The target is a bacterial S26 family signal peptidase, or possibly one domain of it.

Target sequence: MRSRKYSGPRRNRRLAPAPVVLRRVNGNSMLPTLADGQLVVARQTRDLTVGDVVIVTHDGLEKIKRIEHHEGDLVYLLGDNPSESTDSRTLGWLPAKTISAKVIWPKLTT

Starting nanobody, numbered sequentially along the chain: QVQLVESGGGLVQVGGSLRLSCVVSGSVSSLAVMGWYRQAPGKRREMVADITSSGRTYYAGSVKGRFTISRDNAKKTSYLQMNNVKPEDTGVYYCRLLSDGEYWGQGTQVTVSS

Modelled complex:
Amino acid sequence: MRSRKYSGPRRNRRLAPAPVVLRRVNGNSMLPTLADGQLVVARQTRDLTVGDVVIVTHDGLEKIKRIEHHEGDLVYLLGDNPSESTDSRTLGWLPAKTISAKVIWPKLTT
Amino acid sequence: QVQLVESGGGLVQVGGSLRLSCVVSGSVSSLAVMGWYRQAPGKRREMVADITSSGRTYYAGSVKGRFTISRDNAKKTSYLQMNNVKPEDTGVYYCRLLSDGEYWGQGTQVTVSS
């Protein structure tokens, strides 16, 4: 129905709203890091670093993957579970602009 | 207007070799990632190899050790050297340029015969 995630008043434009979204992991591509059905919170940010877990839109579907390489405006994305992941191993490099958010909760280690 | 033109496809015997070329013409802001993809009948198009502007290479598992991607930036050309080809390498091979946009060639047929 609704996906409003901004939890405060929109009073201070200098802090630039960095909306967060809540998502449920679907499938096993990020095992063991994230399990099927697990909830994540992700922030819509351009601050992307190798190792970040991100939400990417490809073919109209949201997927969750890890940034393996980052060159300029381009990324190479892998699932942590290779046998269950469709990712850059078959899709190749992707535009970084296809990334909509970076997982900020739960805390993830590489 | 950007155009990608593949050449070098054709019939090759199992165990043989073939070299594909892709020339980029027209104005692009960069030659950031050049790649080769293939599509067998009834299957989706899949990455075969990518090469970045820094020269870093990536290969599908099924071709690693047999295929080599390279690029010549002065000629705006990428190459796919296909060695020790197998029947499963049969398909239409497309070159790809990922830069300020995504650009595709029209494809070249590779057929591996026994």

All structures and binding effects described here are predicted by computation, not measured.

The first design combines Asp50Gln and Ser54Gly in the nanobody's CDR2, and is a poorer predicted binder than its parent, the starting sequence. In the parent, Asp50 lies against the target's Trp93 and hydrogen bonds to its backbone, while Ser54 hydrogen bonds to the target's Glu71. Glutamine removes a negative charge and glycine removes a hydroxyl. Either loss could matter, and the variant cannot be placed reliably enough to tell which does.

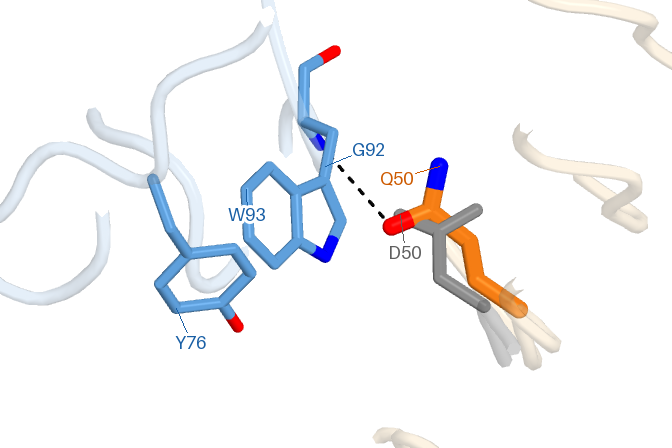
Asp50Gln near the target's Tyr76, Gly92 and Trp93, with the old side chain in gray, the new one in orange and target residues in blue. Here and below, any dashes link polar atoms that lie close in one sampled model; a bond that most other predictions lack is treated as absent in the text.

Arg96Lys, in CDR3, is predicted to diminish binding. The parent's arginine makes another hydrogen bond to the backbone of the target's Trp93. Lysine keeps the positive charge, but it is shorter and has one amino group in place of the flat guanidinium. Its binding geometry is unresolved, though the result suggests that charge alone is not enough here.

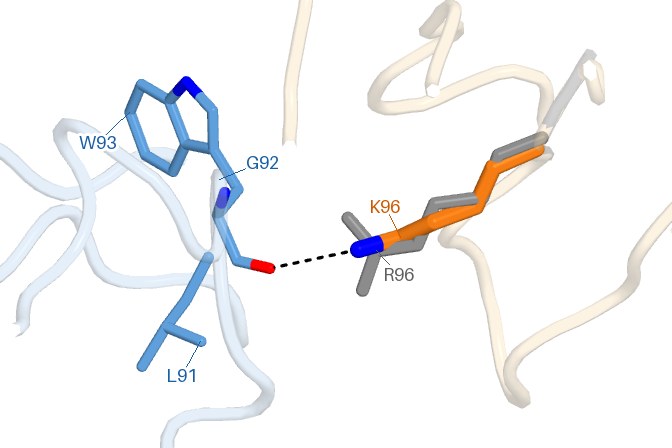
Arg96Lys beside the target's Leu91, Gly92 and Trp93.

With Leu98Tyr, also in CDR3, the modelled interface deteriorates. Leu98 sits against a hydrophobic patch formed by the target's Leu74, Trp93, Leu94 and Pro95. A rigid ring tipped with a hydroxyl may fit that surface less well than a compact aliphatic group, although there is no dependable model of the variant to show it.

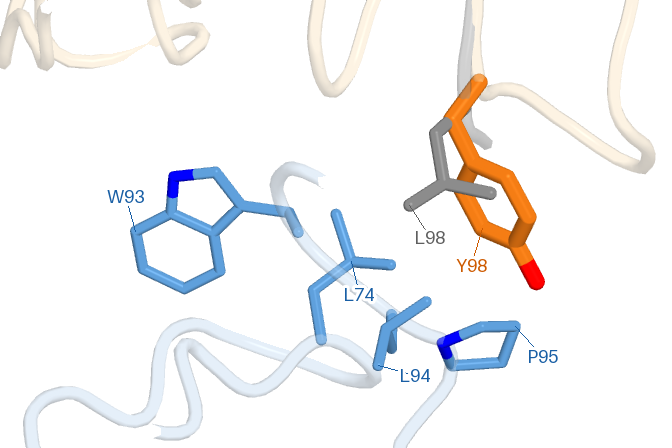
Leu98Tyr with the target's Leu74, Trp93, Leu94 and Pro95.

Asp50Ile on its own gives a much poorer predicted binder. Isoleucine could in principle keep the aspartate's contact with the target's Trp93, but its side chain cannot hydrogen bond to that residue's backbone. The complex becomes uncertain, and the likely lesson is that position 50 needs a polar group despite its aromatic neighbour.

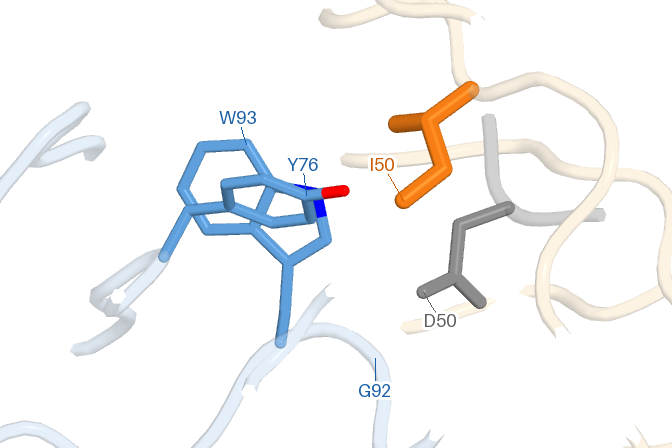
Asp50Ile next to the target's Tyr76, Gly92 and Trp93.

Back in CDR3, Leu98Thr is predicted to weaken binding. Threonine is shorter and more polar than leucine, and branches closer to the backbone, so it probably covers less of the target's patch around Leu74 and Pro95. That reasoning rests on the parent's contacts, since the variant has no clear placement.

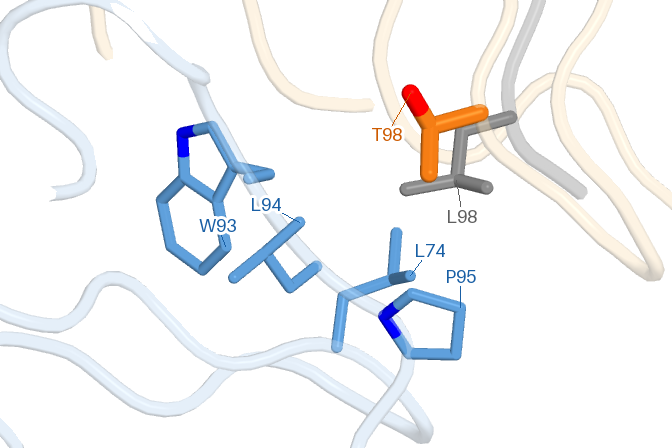
Leu98Thr and the target's Leu74, Trp93, Leu94 and Pro95.

The next design carries Leu98Arg, and the modelled interface deteriorates sharply. This mutation puts a long, charged side chain where leucine meets the same four nonpolar target residues. No trustworthy arrangement emerges, but burying a charge without a partner is generally costly, which would fit the size of the drop.

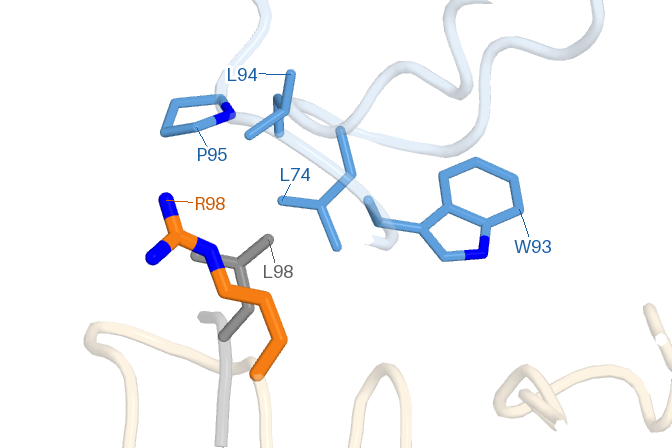
Leu98Arg shown with the target's Leu74, Trp93, Leu94 and Pro95.

Arg56Leu and Tyr58Trp, made together in CDR2, are predicted to diminish binding greatly. The parent's Arg56 rests against the target's His69 and hydrogen bonds to it, and its Tyr58 contacts the target's His69, Tyr76 and Trp93. Leucine gives up the hydrogen bond, while tryptophan may be too bulky for the space among those three rings. With two mutations and an unsettled structure, the blame cannot be assigned.

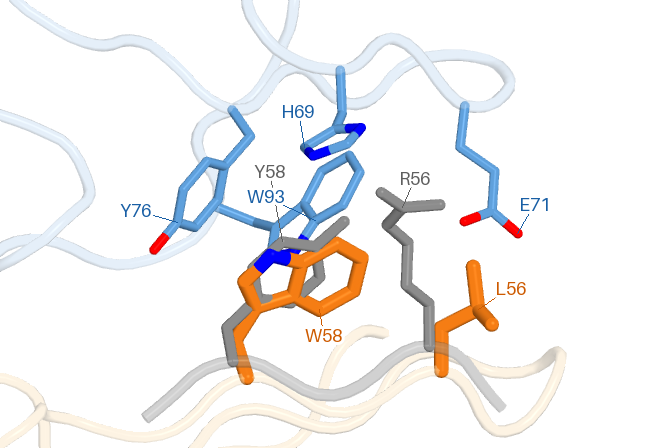
Arg56Leu and Tyr58Trp with the target's His69, Glu71, Tyr76 and Trp93.

In CDR1, pairing Ala32Leu with Val33Ile yields a poorer predicted binder. The parent's Ala32 only grazes the target's Leu74, whereas Val33 is seated against both Leu74 and Trp93. Both mutations add hydrophobic bulk, so crowding is a possible explanation. The variant's position on the target is too uncertain to confirm that.

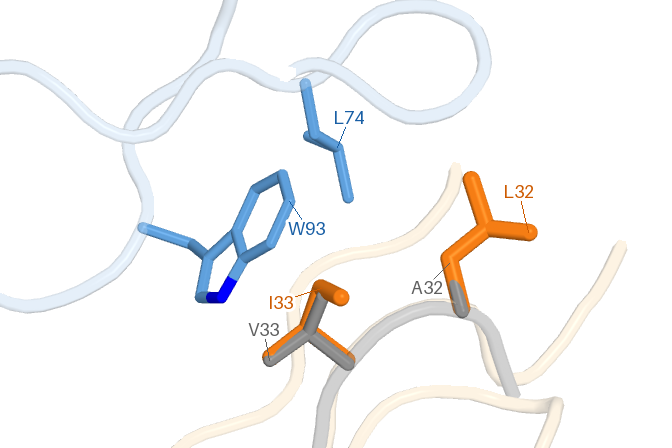
Ala32Leu and Val33Ile near the target's Leu74 and Trp93.

Asp50Glu is predicted to boost binding, and this design becomes the parent. Glutamate keeps the contact with the target's Trp93 and the hydrogen bond to its backbone, and now also lies against the target's Gly92. The design comes out ahead even though the nanobody's Thr52 loses its hydrogen bond to the target's Glu71. The extra methylene seems to extend the contact while preserving the carboxylate, which both glutamine and isoleucine lack.

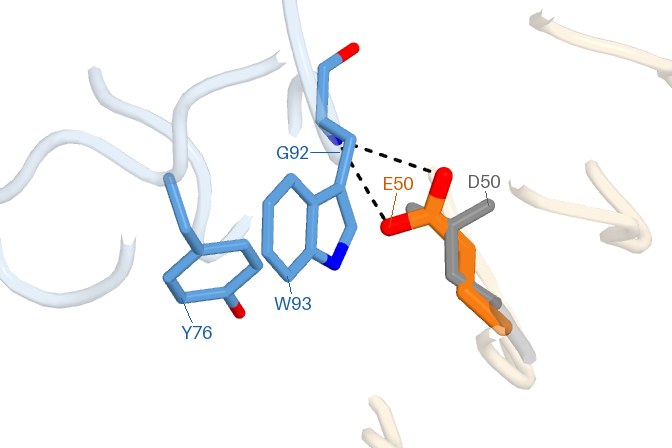
Asp50Glu alongside the target's Tyr76, Gly92 and Trp93.

Adding Ala32Val and Ser54Lys to the Glu50 parent makes the modelled interface deteriorate. Valine makes fuller contact with the target's Leu74 than alanine does. Lysine, however, loses the serine's hydrogen bond to the target's Glu71 and only brushes that residue, forming no salt bridge despite the opposite charges. The lost bond may outweigh the added contact, but neither mutation is tested alone.

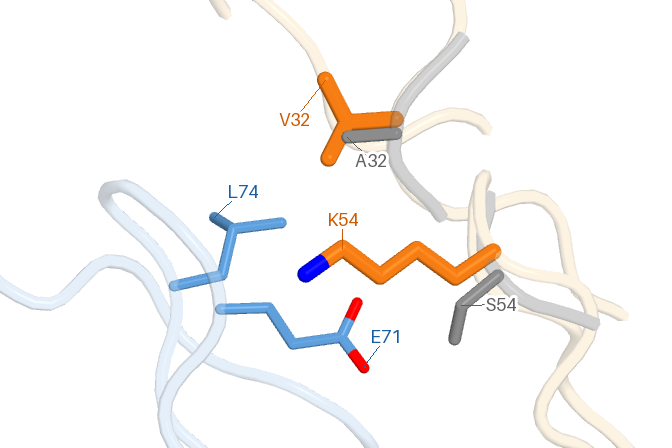
Ala32Val and Ser54Lys with the target's Leu74 and Glu71.

The CDR2 mutation Thr52Arg produces a far poorer predicted binder. In this parent, the small threonine is tucked against the target's Glu71 and Trp93. Arginine could in principle pair with the glutamate, but the variant finds no convincing way to sit on the target. Its side chain is plausibly too long for a position so close to the surface.

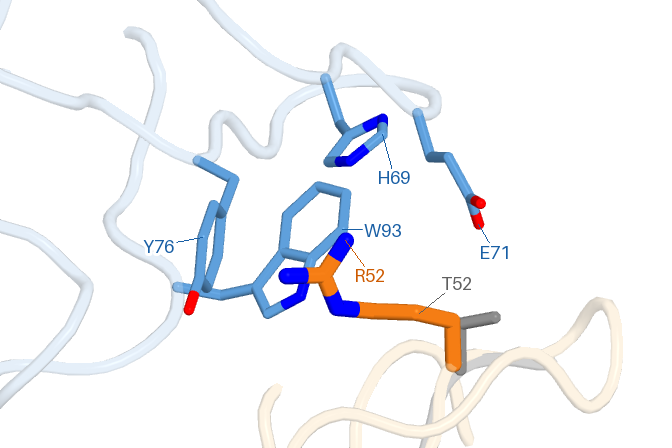
Thr52Arg laid onto the parent's pose, with the target's His69, Glu71, Tyr76 and Trp93.

One residue along, Ser53Ala is predicted to diminish binding severely. Ser53 makes only marginal contact with the target's Glu71, so the contacts do not explain why losing its hydroxyl costs so much or leaves the complex ill defined. The serine might help hold CDR2 in shape, but that is a guess.

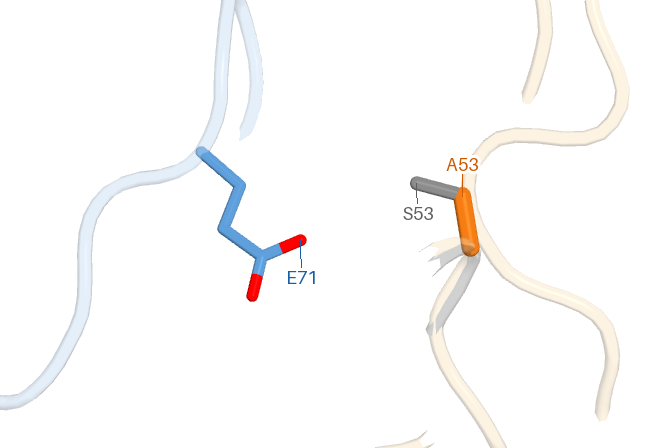
Ser53Ala laid onto the parent's pose, near the target's Glu71.

With Arg96Tyr in CDR3, the modelled interface deteriorates badly. Tyrosine replaces the flexible, charged side chain that hydrogen bonds to the backbone of the target's Trp93 with a stiff, neutral ring, and no reliable complex results. Taken with the lysine design, this suggests that the position depends on arginine's particular reach and hydrogen-bonding geometry.

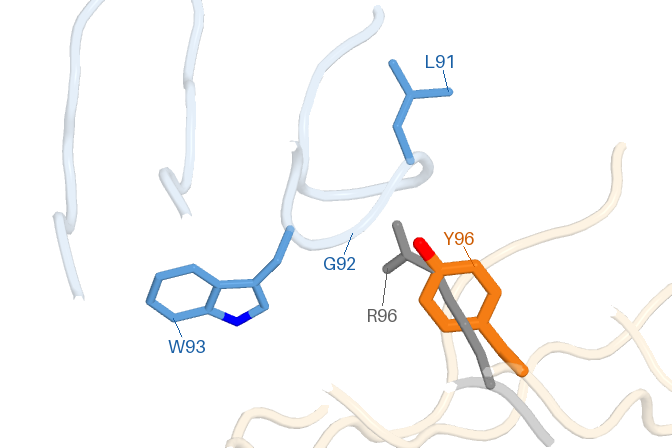
Arg96Tyr beside the target's Leu91, Gly92 and Trp93.

Tyr58Met, in CDR2, gives a better predicted binder and is carried forward alongside Glu50. Methionine touches the same target residues as tyrosine: His69, Tyr76 and Trp93. Around it, the nanobody's Thr52 regains its hydrogen bond to the target's Glu71, and Arg56 comes to rest on the target's Trp93, while Leu98 loses contact with that tryptophan. Neither a ring nor a hydroxyl appears essential at position 58, and a slightly smaller, nonpolar side chain may let CDR2 settle more favorably.

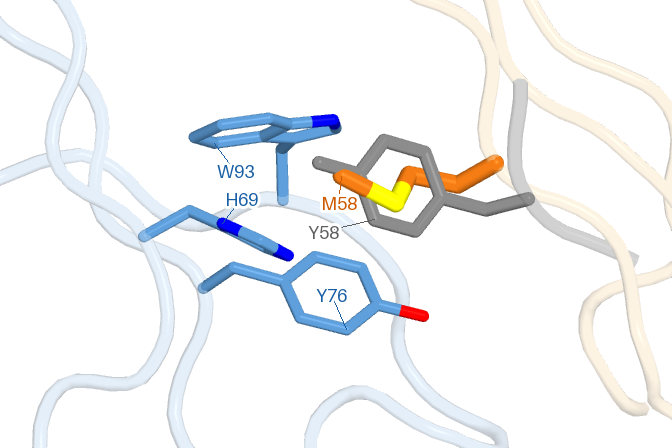
Tyr58Met among the target's His69, Tyr76 and Trp93.

On this new parent, Leu98Ser is predicted to reduce binding drastically. Leu98 still covers the target's Leu74, Leu94 and Pro95, and a small, polar serine would probably leave much of that surface bare. The variant's placement is again uncertain. Since tyrosine, threonine and arginine also lose ground here, both leucine's size and its hydrophobicity seem to count.

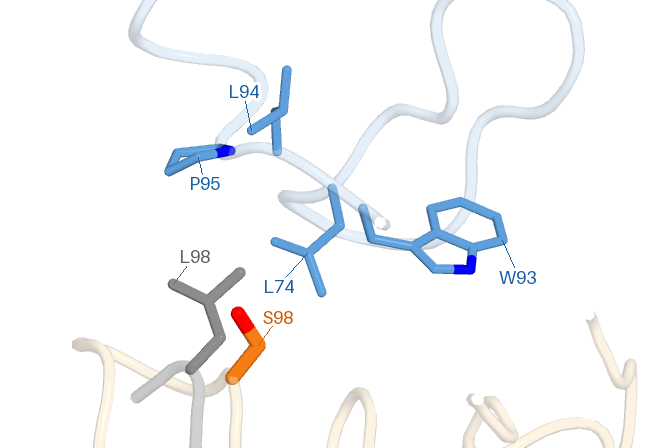
Leu98Ser with the target's Leu74, Trp93, Leu94 and Pro95.

When Arg56Lys and Met58Phe are introduced together, the modelled interface improves, and both mutations are kept. In the parent, Arg56 forms a salt bridge with the target's Glu71 and leans on its Trp93. Lysine gives up both and only skims the target's His69 and Glu71. Phenylalanine keeps methionine's contacts with the target's His69, Tyr76 and Trp93, and the nanobody's Leu98 regains contact with Trp93. A nonpolar ring may suit this aromatic cluster well, but the gain cannot be credited to either mutation alone. It does suggest that the salt bridge is dispensable.

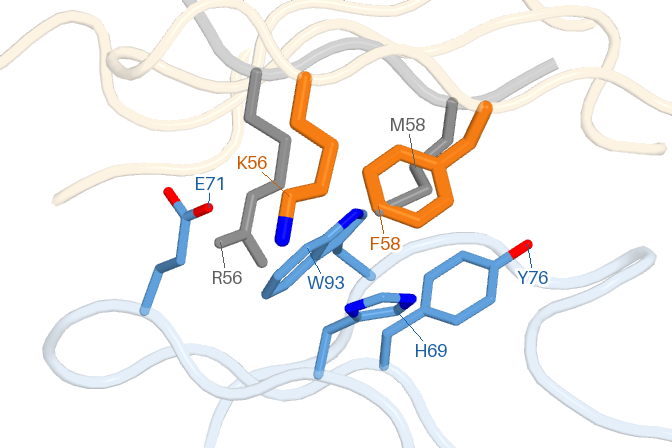
Arg56Lys and Met58Phe with the target's His69, Glu71, Tyr76 and Trp93.

That last design is the best overall, differing from the start by Asp50Glu, Arg56Lys and Tyr58Phe. It is a far better predicted binder than the starting nanobody, though its modelled interface is only moderately certain.

Final sequence: QVQLVESGGGLVQVGGSLRLSCVVSGSVSSLAVMGWYRQAPGKRREMVAEITSSGKTFYAGSVKGRFTISRDNAKKTSYLQMNNVKPEDTGVYYCRLLSDGEYWGQGTQVTVSS

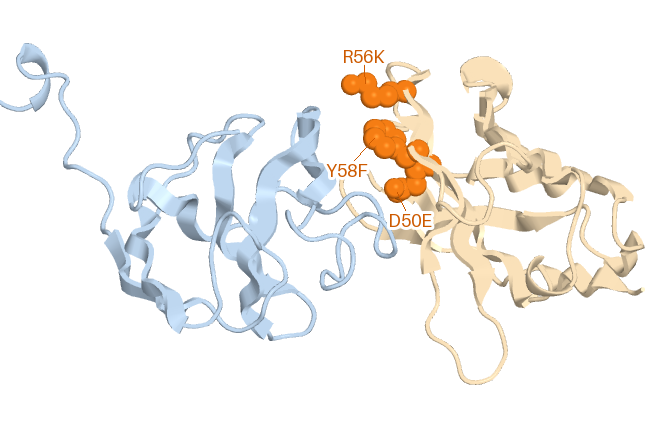
The whole final complex, with the target in pale blue, the nanobody in pale orange and the side chains that differ from the start as orange spheres.

The predictions favor a binder built around the target's Trp93, covering both the loop that holds it and the nearby strand residues His69, Glu71, Leu74 and Tyr76. The tryptophan's backbone calls for hydrogen-bonding partners, best supplied by glutamate at nanobody position 50 and arginine at 96. The surrounding side chains favor nonpolar residues of moderate size: leucine at 98, valine at 33, and phenylalanine or methionine at 58.

Near the target's Glu71, the predictions favor keeping the nanobody's small hydroxyl residues, with Thr52 and Ser54 as hydrogen-bond donors and Ser53 between them. Position 56 can apparently take lysine and contribute little direct contact. In the framework, Tyr37 hydrogen bonds to the backbone of the target's Leu91, and Met47 lies along the target's Arg89, Thr90 and Gly92, making a backbone-to-backbone hydrogen bond with Thr90. Neither is mutated, so their importance is inferred from contacts alone.

The mutations to avoid, on these predictions, are those that remove the acid at 50, replace Arg96, put a polar, charged or bulky aromatic residue at 98, or swap in arginine at 52 or alanine at 53. Extra bulk at 32 and 33, glycine or lysine at 54, leucine at 56 and tryptophan at 58 also look unfavorable, though the evidence for these comes only from paired mutations.